Mutations in a minibinder designed against a Brevundimonas DUF86 protein

The target was a DUF86 domain-containing protein from Brevundimonas.

Target sequence: MNPTDRADILRLEQISDLLDSFQRDFGGMTRAAFAASPLHQDAATHRLMHIGEKTNHLSDDLKARHPDIPWREMKGFRHIAAHAYERVSPDLVWTTMTGRLGPVRDMVTAELGRDAERAAQDRAGLDPER

Starting binder: MLSKEELIIEQFNKLAKLYIELEEENPKAASELYWAIIAVADKKLESFEEWLNKYKDEIGKEKLEGLKEAYEILKDVLEDL

A model of the two together, with the target as the first chain:
Amino acid sequence: MNPTDRADILRLEQISDLLDSFQRDFGGMTRAAFAASPLHQDAATHRLMHIGEKTNHLSDDLKARHPDIPWREMKGFRHIAAHAYERVSPDLVWTTMTGRLGPVRDMVTAELGRDAERAAQDRAGLDPER
Amino acid sequence: MLSKEELIIEQFNKLAKLYIELEEENPKAASELYWAIIAVADKKLESFEEWLNKYKDEIGKEKLEGLKEAYEILKDVLEDL
Repeated sequence: MNPTDRADILRLEQISDLLDSFQRDFGGMTRAAFAASPLHQDAATHRLMHIGEKTNHLSDDLKARHPDIPWREMKGFRHIAAHAYERVSPDLVWTTMTGRLGPVRDMVTAELGRDAERAAQDRAGLDPER
Repeated sequence: MLSKEELIIEQFNKLAKLYIELEEENPKAASELYWAIIAVADKKLESFEEWLNKYKDEIGKEKLEGLKEAYEILKDVLEDL
């Protein structure tokens, strides 16, 4: 596996952990509770910033396999985290967290599955004797 | 009287509400609108204007006018460095 593929896999695993944290920490929360909680808004926004940074650093080859993901616009997640509360409402953060990350999760699942299949084939081809 | 910051937040709330309503009626247009709104937060206004032109005949007039009104206020306030 080349260094670029290894770097992508590490970033995908980090993105996966961030995505799982939304269900863990915000699952069962209502939109009204989120809108009333600056603490939860800050936590969600911070995680969106990190997702945006890590997806930006994925390789061009990986991004080309998923052209339906708006890679360029996802950089905007970073601006949500800075002083963007003055320009982006809690409703948009809520919408992002609850309804816009599905394609990213699907991409992560597909790419990690693709890597697992490649690793299994490599072991089968590299272990002809014992 | 709303401060500039409060006015910006108010207009993004209007955009978000209209986006949520559009999501049920036209998911493809709503998905592209979401990213156009995020781009406005980055002061990248071209994406929103392109969205308006692309979908002007595919969404309800009332919703289109609400989106245009909020956007025009944001455009004026955000470009007033």

All structures and changes in binding described here were predicted by computation, and none was measured.

Trial 1. The pair p.Phe12Leu + p.Tyr34Leu was predicted to bind worse than the starting design. In the binder's first helix, Phe12 had only grazed target Arg87 and Leu92. In its second, Tyr34 had rested against target Thr95, Thr96 and Arg100 and hydrogen-bonded to Thr96. Leucine cannot make that bond, but the variant could not be placed reliably and neither mutation could be blamed alone.

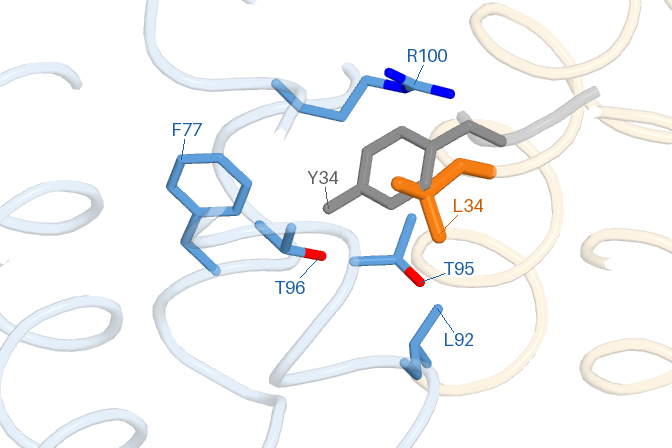
The site of p.Tyr34Leu near target Thr95, Thr96 and Arg100, with the old side chain gray, the new one orange and target residues blue. These views use one predicted model apiece and draw its polar contacts as dashes; the text goes by what most predictions agree on, which may be fewer bonds.

Trial 2. With p.Ile8His + p.Asp42Arg, predicted affinity decreased. Binder Ile8, in helix 1, had lain against target Arg87, and Asp42, in helix 2, had hydrogen-bonded to target His79. No dependable binding position emerged. Bringing a positive charge toward target Lys75 and Arg78 may have hurt, as may the loss of isoleucine's packing.

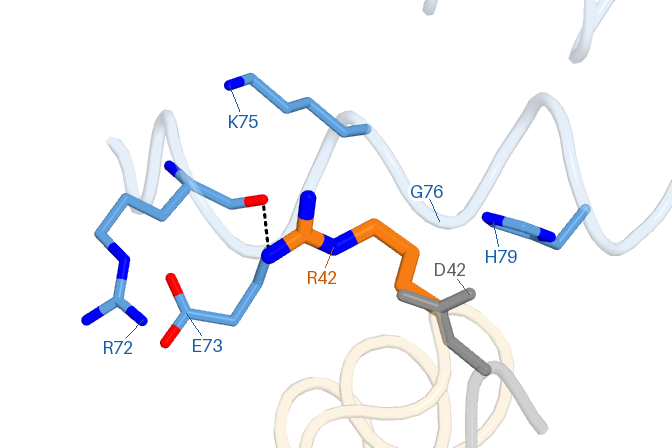
The site of p.Asp42Arg, with target Arg72, Lys75 and His79.

Trial 3. The mutation p.Glu5Ala was predicted to be harmless. Glu5, early in binder helix 1, had sat near the like charge of target Glu86, and alanine simply touched that residue. Any repulsion was perhaps too weak to matter. The starting design remained the current lead.

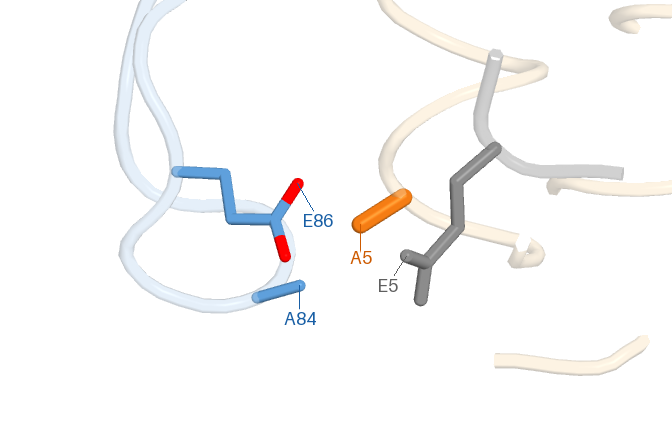
The site of p.Glu5Ala, with target Ala84 and Glu86.

Trial 4. Predicted affinity increased with p.Lys44Asp. Lys44, in the loop after binder helix 2, had found no lasting partner. Aspartate formed a salt bridge with target Arg72, and binder Glu46 came to rest against the same arginine. Reversing the charge probably suited this positive edge of the site, and the variant became the current lead.

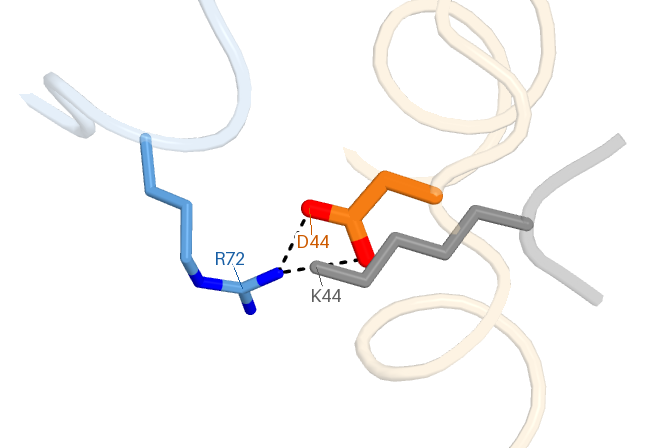
The site of p.Lys44Asp, with target Arg72.

Trial 5. The variant carrying p.Ile38Leu was predicted to bind worse than the current lead. Ile38, in binder helix 2, had fitted against target Gly76 and Phe77. Leucine kept those neighbors and reached Ile80, but binder Ser47 lost its hydrogen bond to target Arg72. The different branching may have shifted how the helix sat.

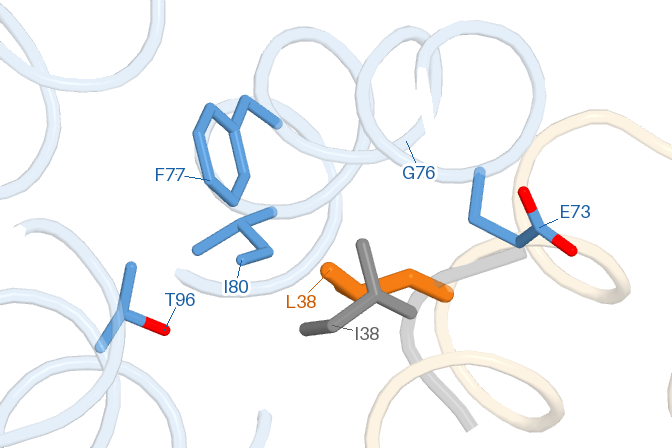
The site of p.Ile38Leu, with target Gly76, Phe77 and Ile80.

Trial 6. Together, p.Ile20Arg + p.Tyr34Gln were predicted to be very harmful. Ile20, in binder helix 1, had touched target Asp91, and Tyr34 had covered target Thr95, Thr96 and Arg100. The variant had no trustworthy placement, so there was no evidence of a new salt bridge to Asp91. Losing the ring at position 34 was a possible cause, inseparable from the other mutation.

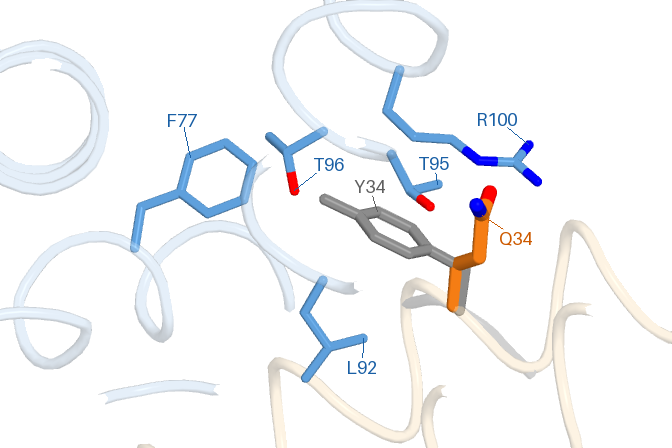
The site of p.Tyr34Gln near target Thr95, Thr96 and Arg100, with the variant overlaid on the earlier design's pose.

Trial 7. For p.Ala41Trp + p.Asp42Met, predicted affinity decreased. Near the end of binder helix 2, Ala41 had touched target Gly76, whereas tryptophan leaned on His79. Methionine lay along target Lys75 and Gly76 but gave up Asp42's salt bridge to Arg78 and hydrogen bond to His79. Binder Ile38 also left target Phe77. Either the added bulk or the missing polar bonds could have been responsible.

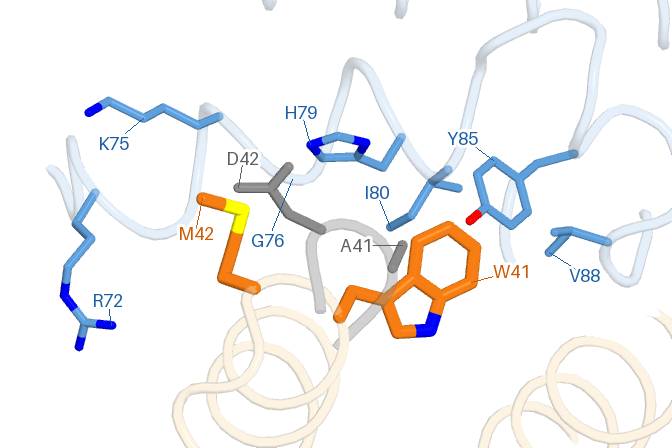
The sites of p.Ala41Trp + p.Asp42Met, with target Lys75, Gly76 and His79.

Trial 8. The mutation p.Asp42Glu was predicted to be harmful. Glutamate retained the salt bridge to target Arg78 but hydrogen-bonded to the backbone of Gly76 instead of to His79. Binder Glu46 lost touch with target Arg72, while binder Leu81 met target Tyr85. Charge alone seemed insufficient, and aspartate's shorter reach probably suited His79.

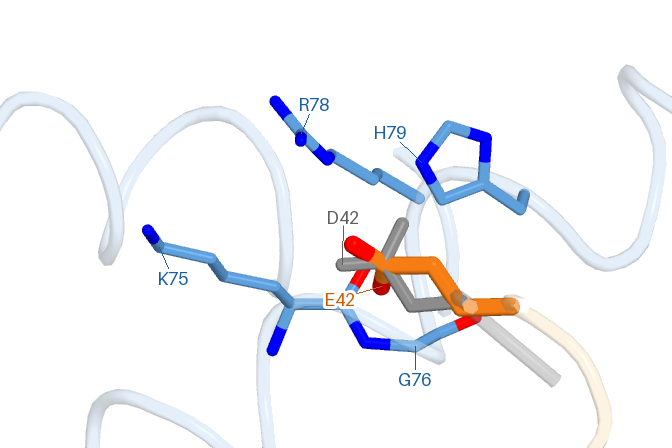
The site of p.Asp42Glu, with target Gly76, Arg78 and His79.

Trial 9. Predicted affinity was essentially unchanged by p.Ala41Ser. Where the binder's alanine had rested on target Gly76, serine merely brushed Gly76 and His79, and binder Glu46 moved off target Arg72. The hydroxyl apparently found nothing useful to do, and the current lead kept alanine.

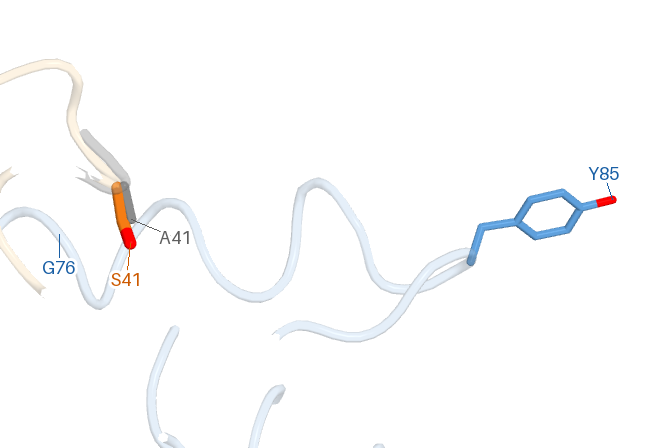
The site of p.Ala41Ser, with target Gly76 and Tyr85.

Trial 10. With p.Ala39His, the design was predicted to bind far worse. Ala39, in binder helix 2, had sat directly against target Glu73. The variant's position on the target was uncertain, but a reasonable inference was that a ring could not fit where a methyl group had.

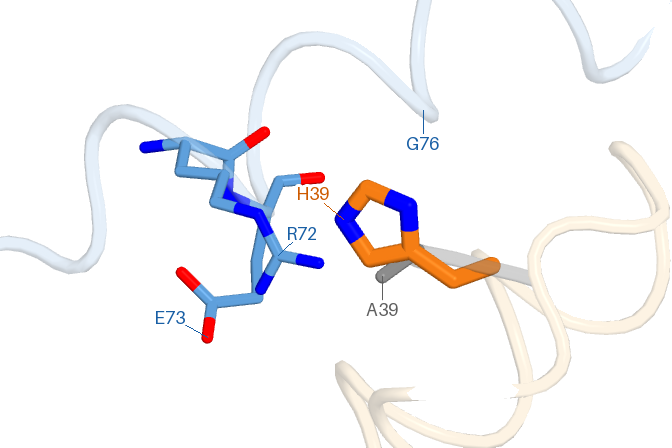
The site of p.Ala39His, with target Arg72, Glu73 and Gly76.

Trial 11. The mutation p.Tyr19Leu was predicted to be harmless. Tyr19, in binder helix 1, had touched target Thr95 and hydrogen-bonded to Arg100, whereas leucine made no persistent contact. Those interactions seemed dispensable at this stage, though with nothing gained the tyrosine stayed.

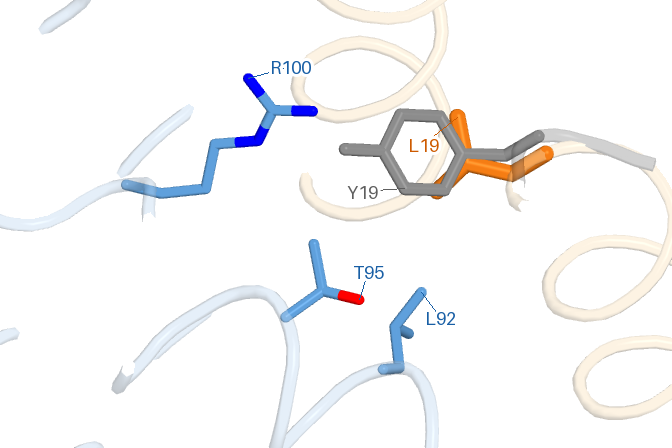
The site of p.Tyr19Leu, with target Leu92, Thr95 and Arg100.

Trial 12. Predicted affinity increased greatly with p.Tyr34His. Tyrosine had hydrogen-bonded to target Thr96, while histidine bonded to Thr95 and Arg100 and lay against both. Binder helix 1 adjusted too: Ile9 met target Ser89, Phe12 met Leu92, and Asn13 bonded to the backbone of Asp91. Binder Ile20 left Asp91, and Glu23 lost its salt bridge to Arg100. A smaller polar ring may have let both helices settle more favorably. This became the current lead.

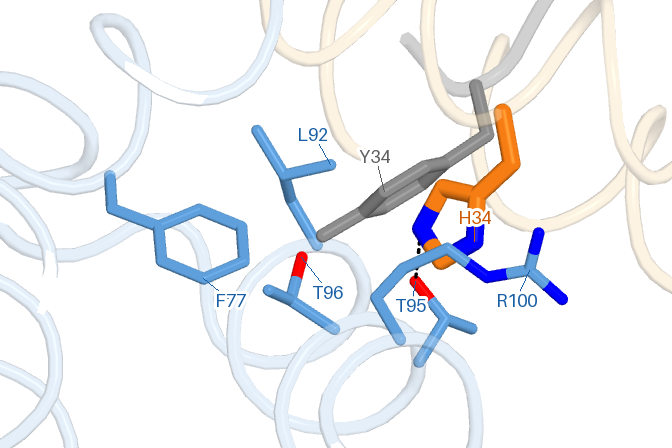
The site of p.Tyr34His, with target Thr95, Thr96 and Arg100.

Trial 13. The mutation p.Ile38Gln was predicted to be very harmful. The binder's isoleucine had spanned target Gly76, Phe77 and Arg100, but glutamine held only Phe77. Helix 1 lost its hydrogen bond to target Ser89, although binder Tyr19 and Ile20 gained contacts. With leucine also disfavored, this spot appeared to need isoleucine's shape as well as its hydrophobicity.

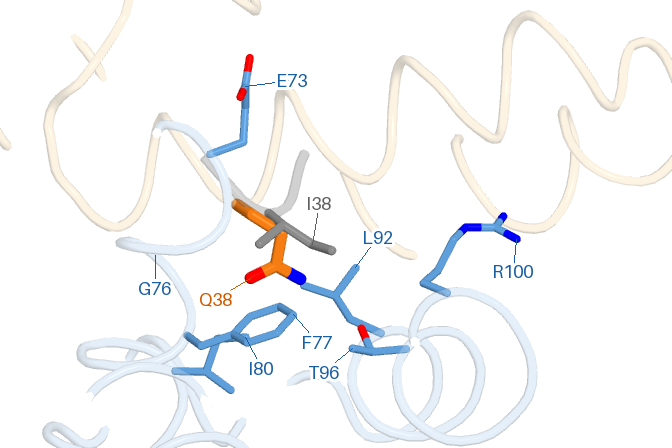
The site of p.Ile38Gln, with target Gly76, Phe77 and Arg100.

Trial 14. The variant with p.Asn13Arg was predicted to bind worse. Asn13, in binder helix 1, had hydrogen-bonded to target Ser89 and the backbone of Asp91, whereas arginine only lay against Val88. Binder Ile9 and Phe12 lost packing, though Glu23 regained its salt bridge to target Arg100. The long side chain probably could not reproduce the amide's close grip on the target loop.

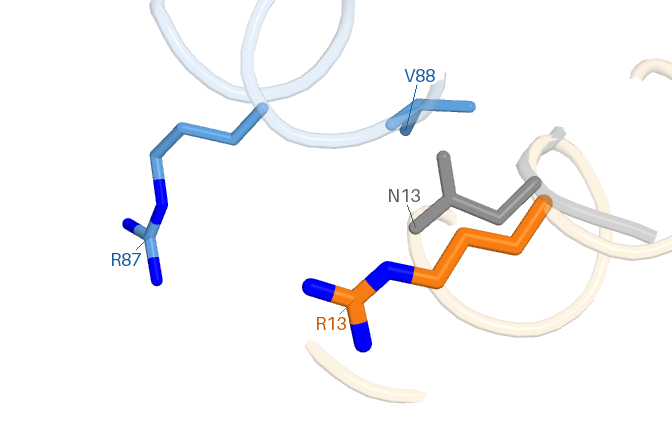
The site of p.Asn13Arg near target Arg87 and Val88, with the previous binder overlaid on the new pose.

Trial 15. Predicted affinity decreased sharply with p.Asp42Asn. Asparagine still touched target Lys75 and hydrogen-bonded to His79, but the salt bridge to Arg78 was gone, and binder Ile9 and Asn13 lost contacts farther away. Because the two side chains are so alike in size, this pointed to the negative charge, complementing the lesson on length from glutamate.

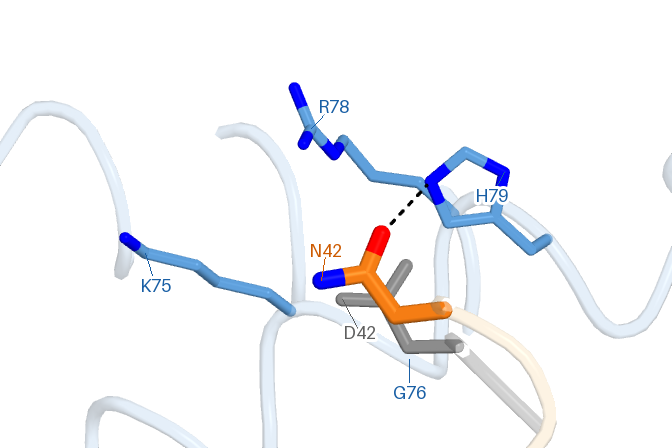
The site of p.Asp42Asn, with target Lys75, Arg78 and His79.

Trial 16. The combination p.Trp35Phe + p.Ala41Glu was predicted to bind much worse. Trp35, in binder helix 2, had nestled among target Pro70, Glu73, Met74, Phe77 and Arg100, and Ala41 had touched Ile80. No reliable complex was obtained. Phenylalanine may have underfilled the pocket, or glutamate may have put a charge against a hydrophobic surface.

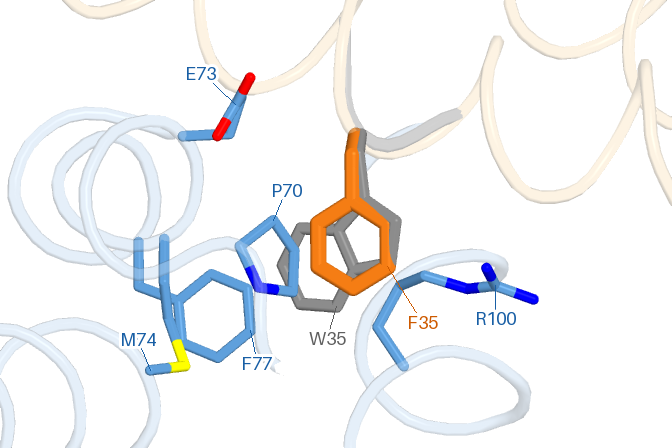
The site of p.Trp35Phe near target Pro70, Met74 and Phe77, with the variant overlaid on the earlier design's pose.

Trial 17. The mutation p.Ser31Asn was predicted to be very harmful. Ser31, in binder helix 2, had made side-chain and backbone hydrogen bonds with target Arg100. Asparagine still bonded to that arginine, but the backbone bond disappeared. Binder Ile9 and Phe12 lost packing, while Ile20, Glu23 and His34 gained contacts. Crowding was possible, but these exchanges did not clearly explain so large a drop.

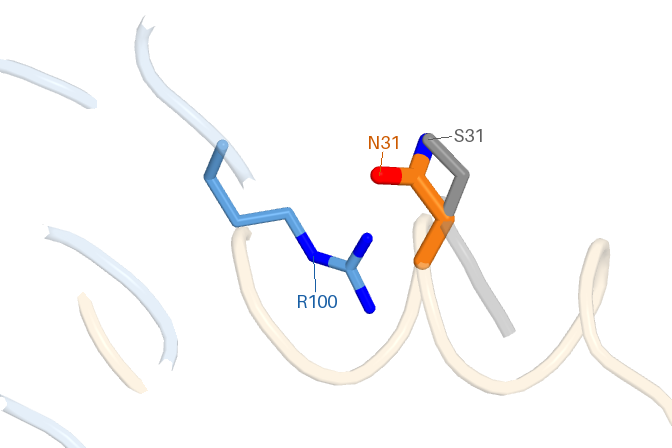
The site of p.Ser31Asn, with target Arg100.

Trial 18. The pair p.Ala41Phe + p.Leu45Phe was predicted to be helpful. Binder Ala41 had touched only target Ile80, whereas phenylalanine reached Gly76, Ile80, Tyr85, Val88 and Leu92. Position 45, in binder helix 3, had no consistent target contact before or after. Binder Tyr19 gained contacts with target Leu92 and Thr95, and Ile9 left Arg87, Val88 and Ser89. Filling a hydrophobic hollow was a plausible explanation, although neither mutation was tried alone. Both were carried into the current lead.

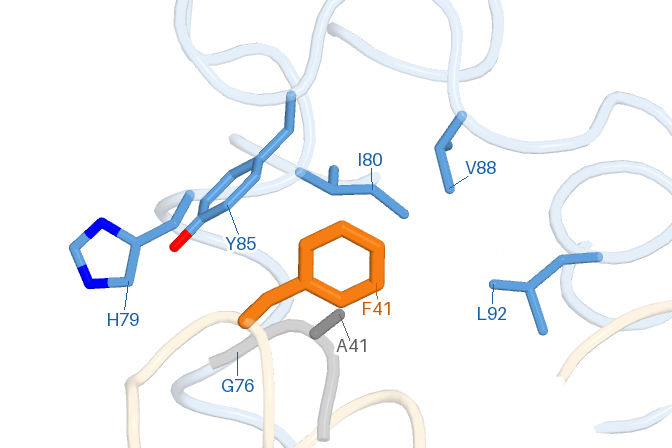
The site of p.Ala41Phe, with target Ile80, Tyr85, Val88 and Leu92.

Trial 19. Introduced into this new background, p.Asn13Arg was predicted to bind far worse. Binder Asn13 had rested on target Ser89 and hydrogen-bonded to its backbone, while arginine bonded to the backbone of Arg87 instead. As in trial 14, leaving Ser89 seemed to cost more than the new contact returned.

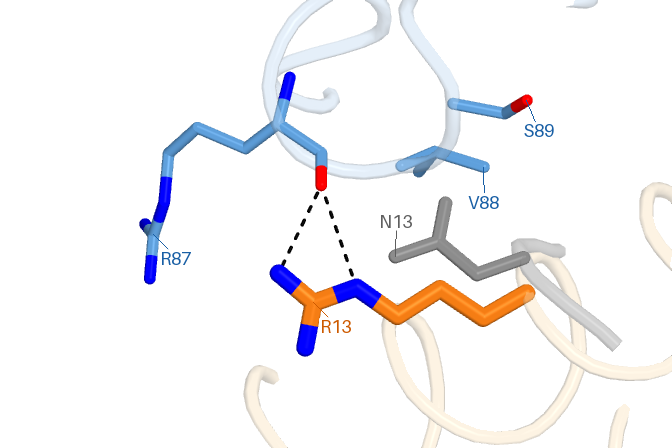
The site of p.Asn13Arg, with target Arg87, Val88 and Ser89.

The best design overall came from trial 18 and carried p.Tyr34His + p.Ala41Phe + p.Lys44Asp + p.Leu45Phe. It was predicted to bind far better than the starting design, with a confidently modelled interface.

Final binder: MLSKEELIIEQFNKLAKLYIELEEENPKAASELHWAIIAVFDKDFESFEEWLNKYKDEIGKEKLEGLKEAYEILKDVLEDL

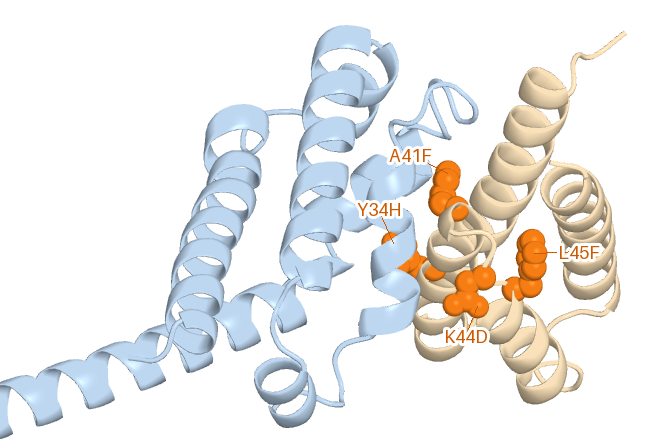
The final complex, with the target pale blue, the binder pale orange and the side chains that differ from the start as orange spheres.

The predictions favored a binder whose second helix carried a closely fitted hydrophobic face: Ile38 on target Gly76 and Phe77, Trp35 in the pocket by Pro70 and Met74, and Phe41 among Ile80, Tyr85, Val88 and Leu92. The evidence for Trp35 and Phe41 came from contacts and paired mutations only.

Around that face, they favored compact polar residues: Ser31 and His34 toward target Arg100 and the nearby threonines, and Asn13 at target Ser89. The target's positive edge suited acidic side chains, with binder Asp42 engaging Arg78 and His79 and binder Asp44 engaging Arg72. Binder positions 5 and 19 tolerated the replacements tried.

They disfavored lengthening or neutralizing Asp42, reshaping Ile38 or making it polar, and putting larger side chains in place of Asn13, Ser31 or Ala39.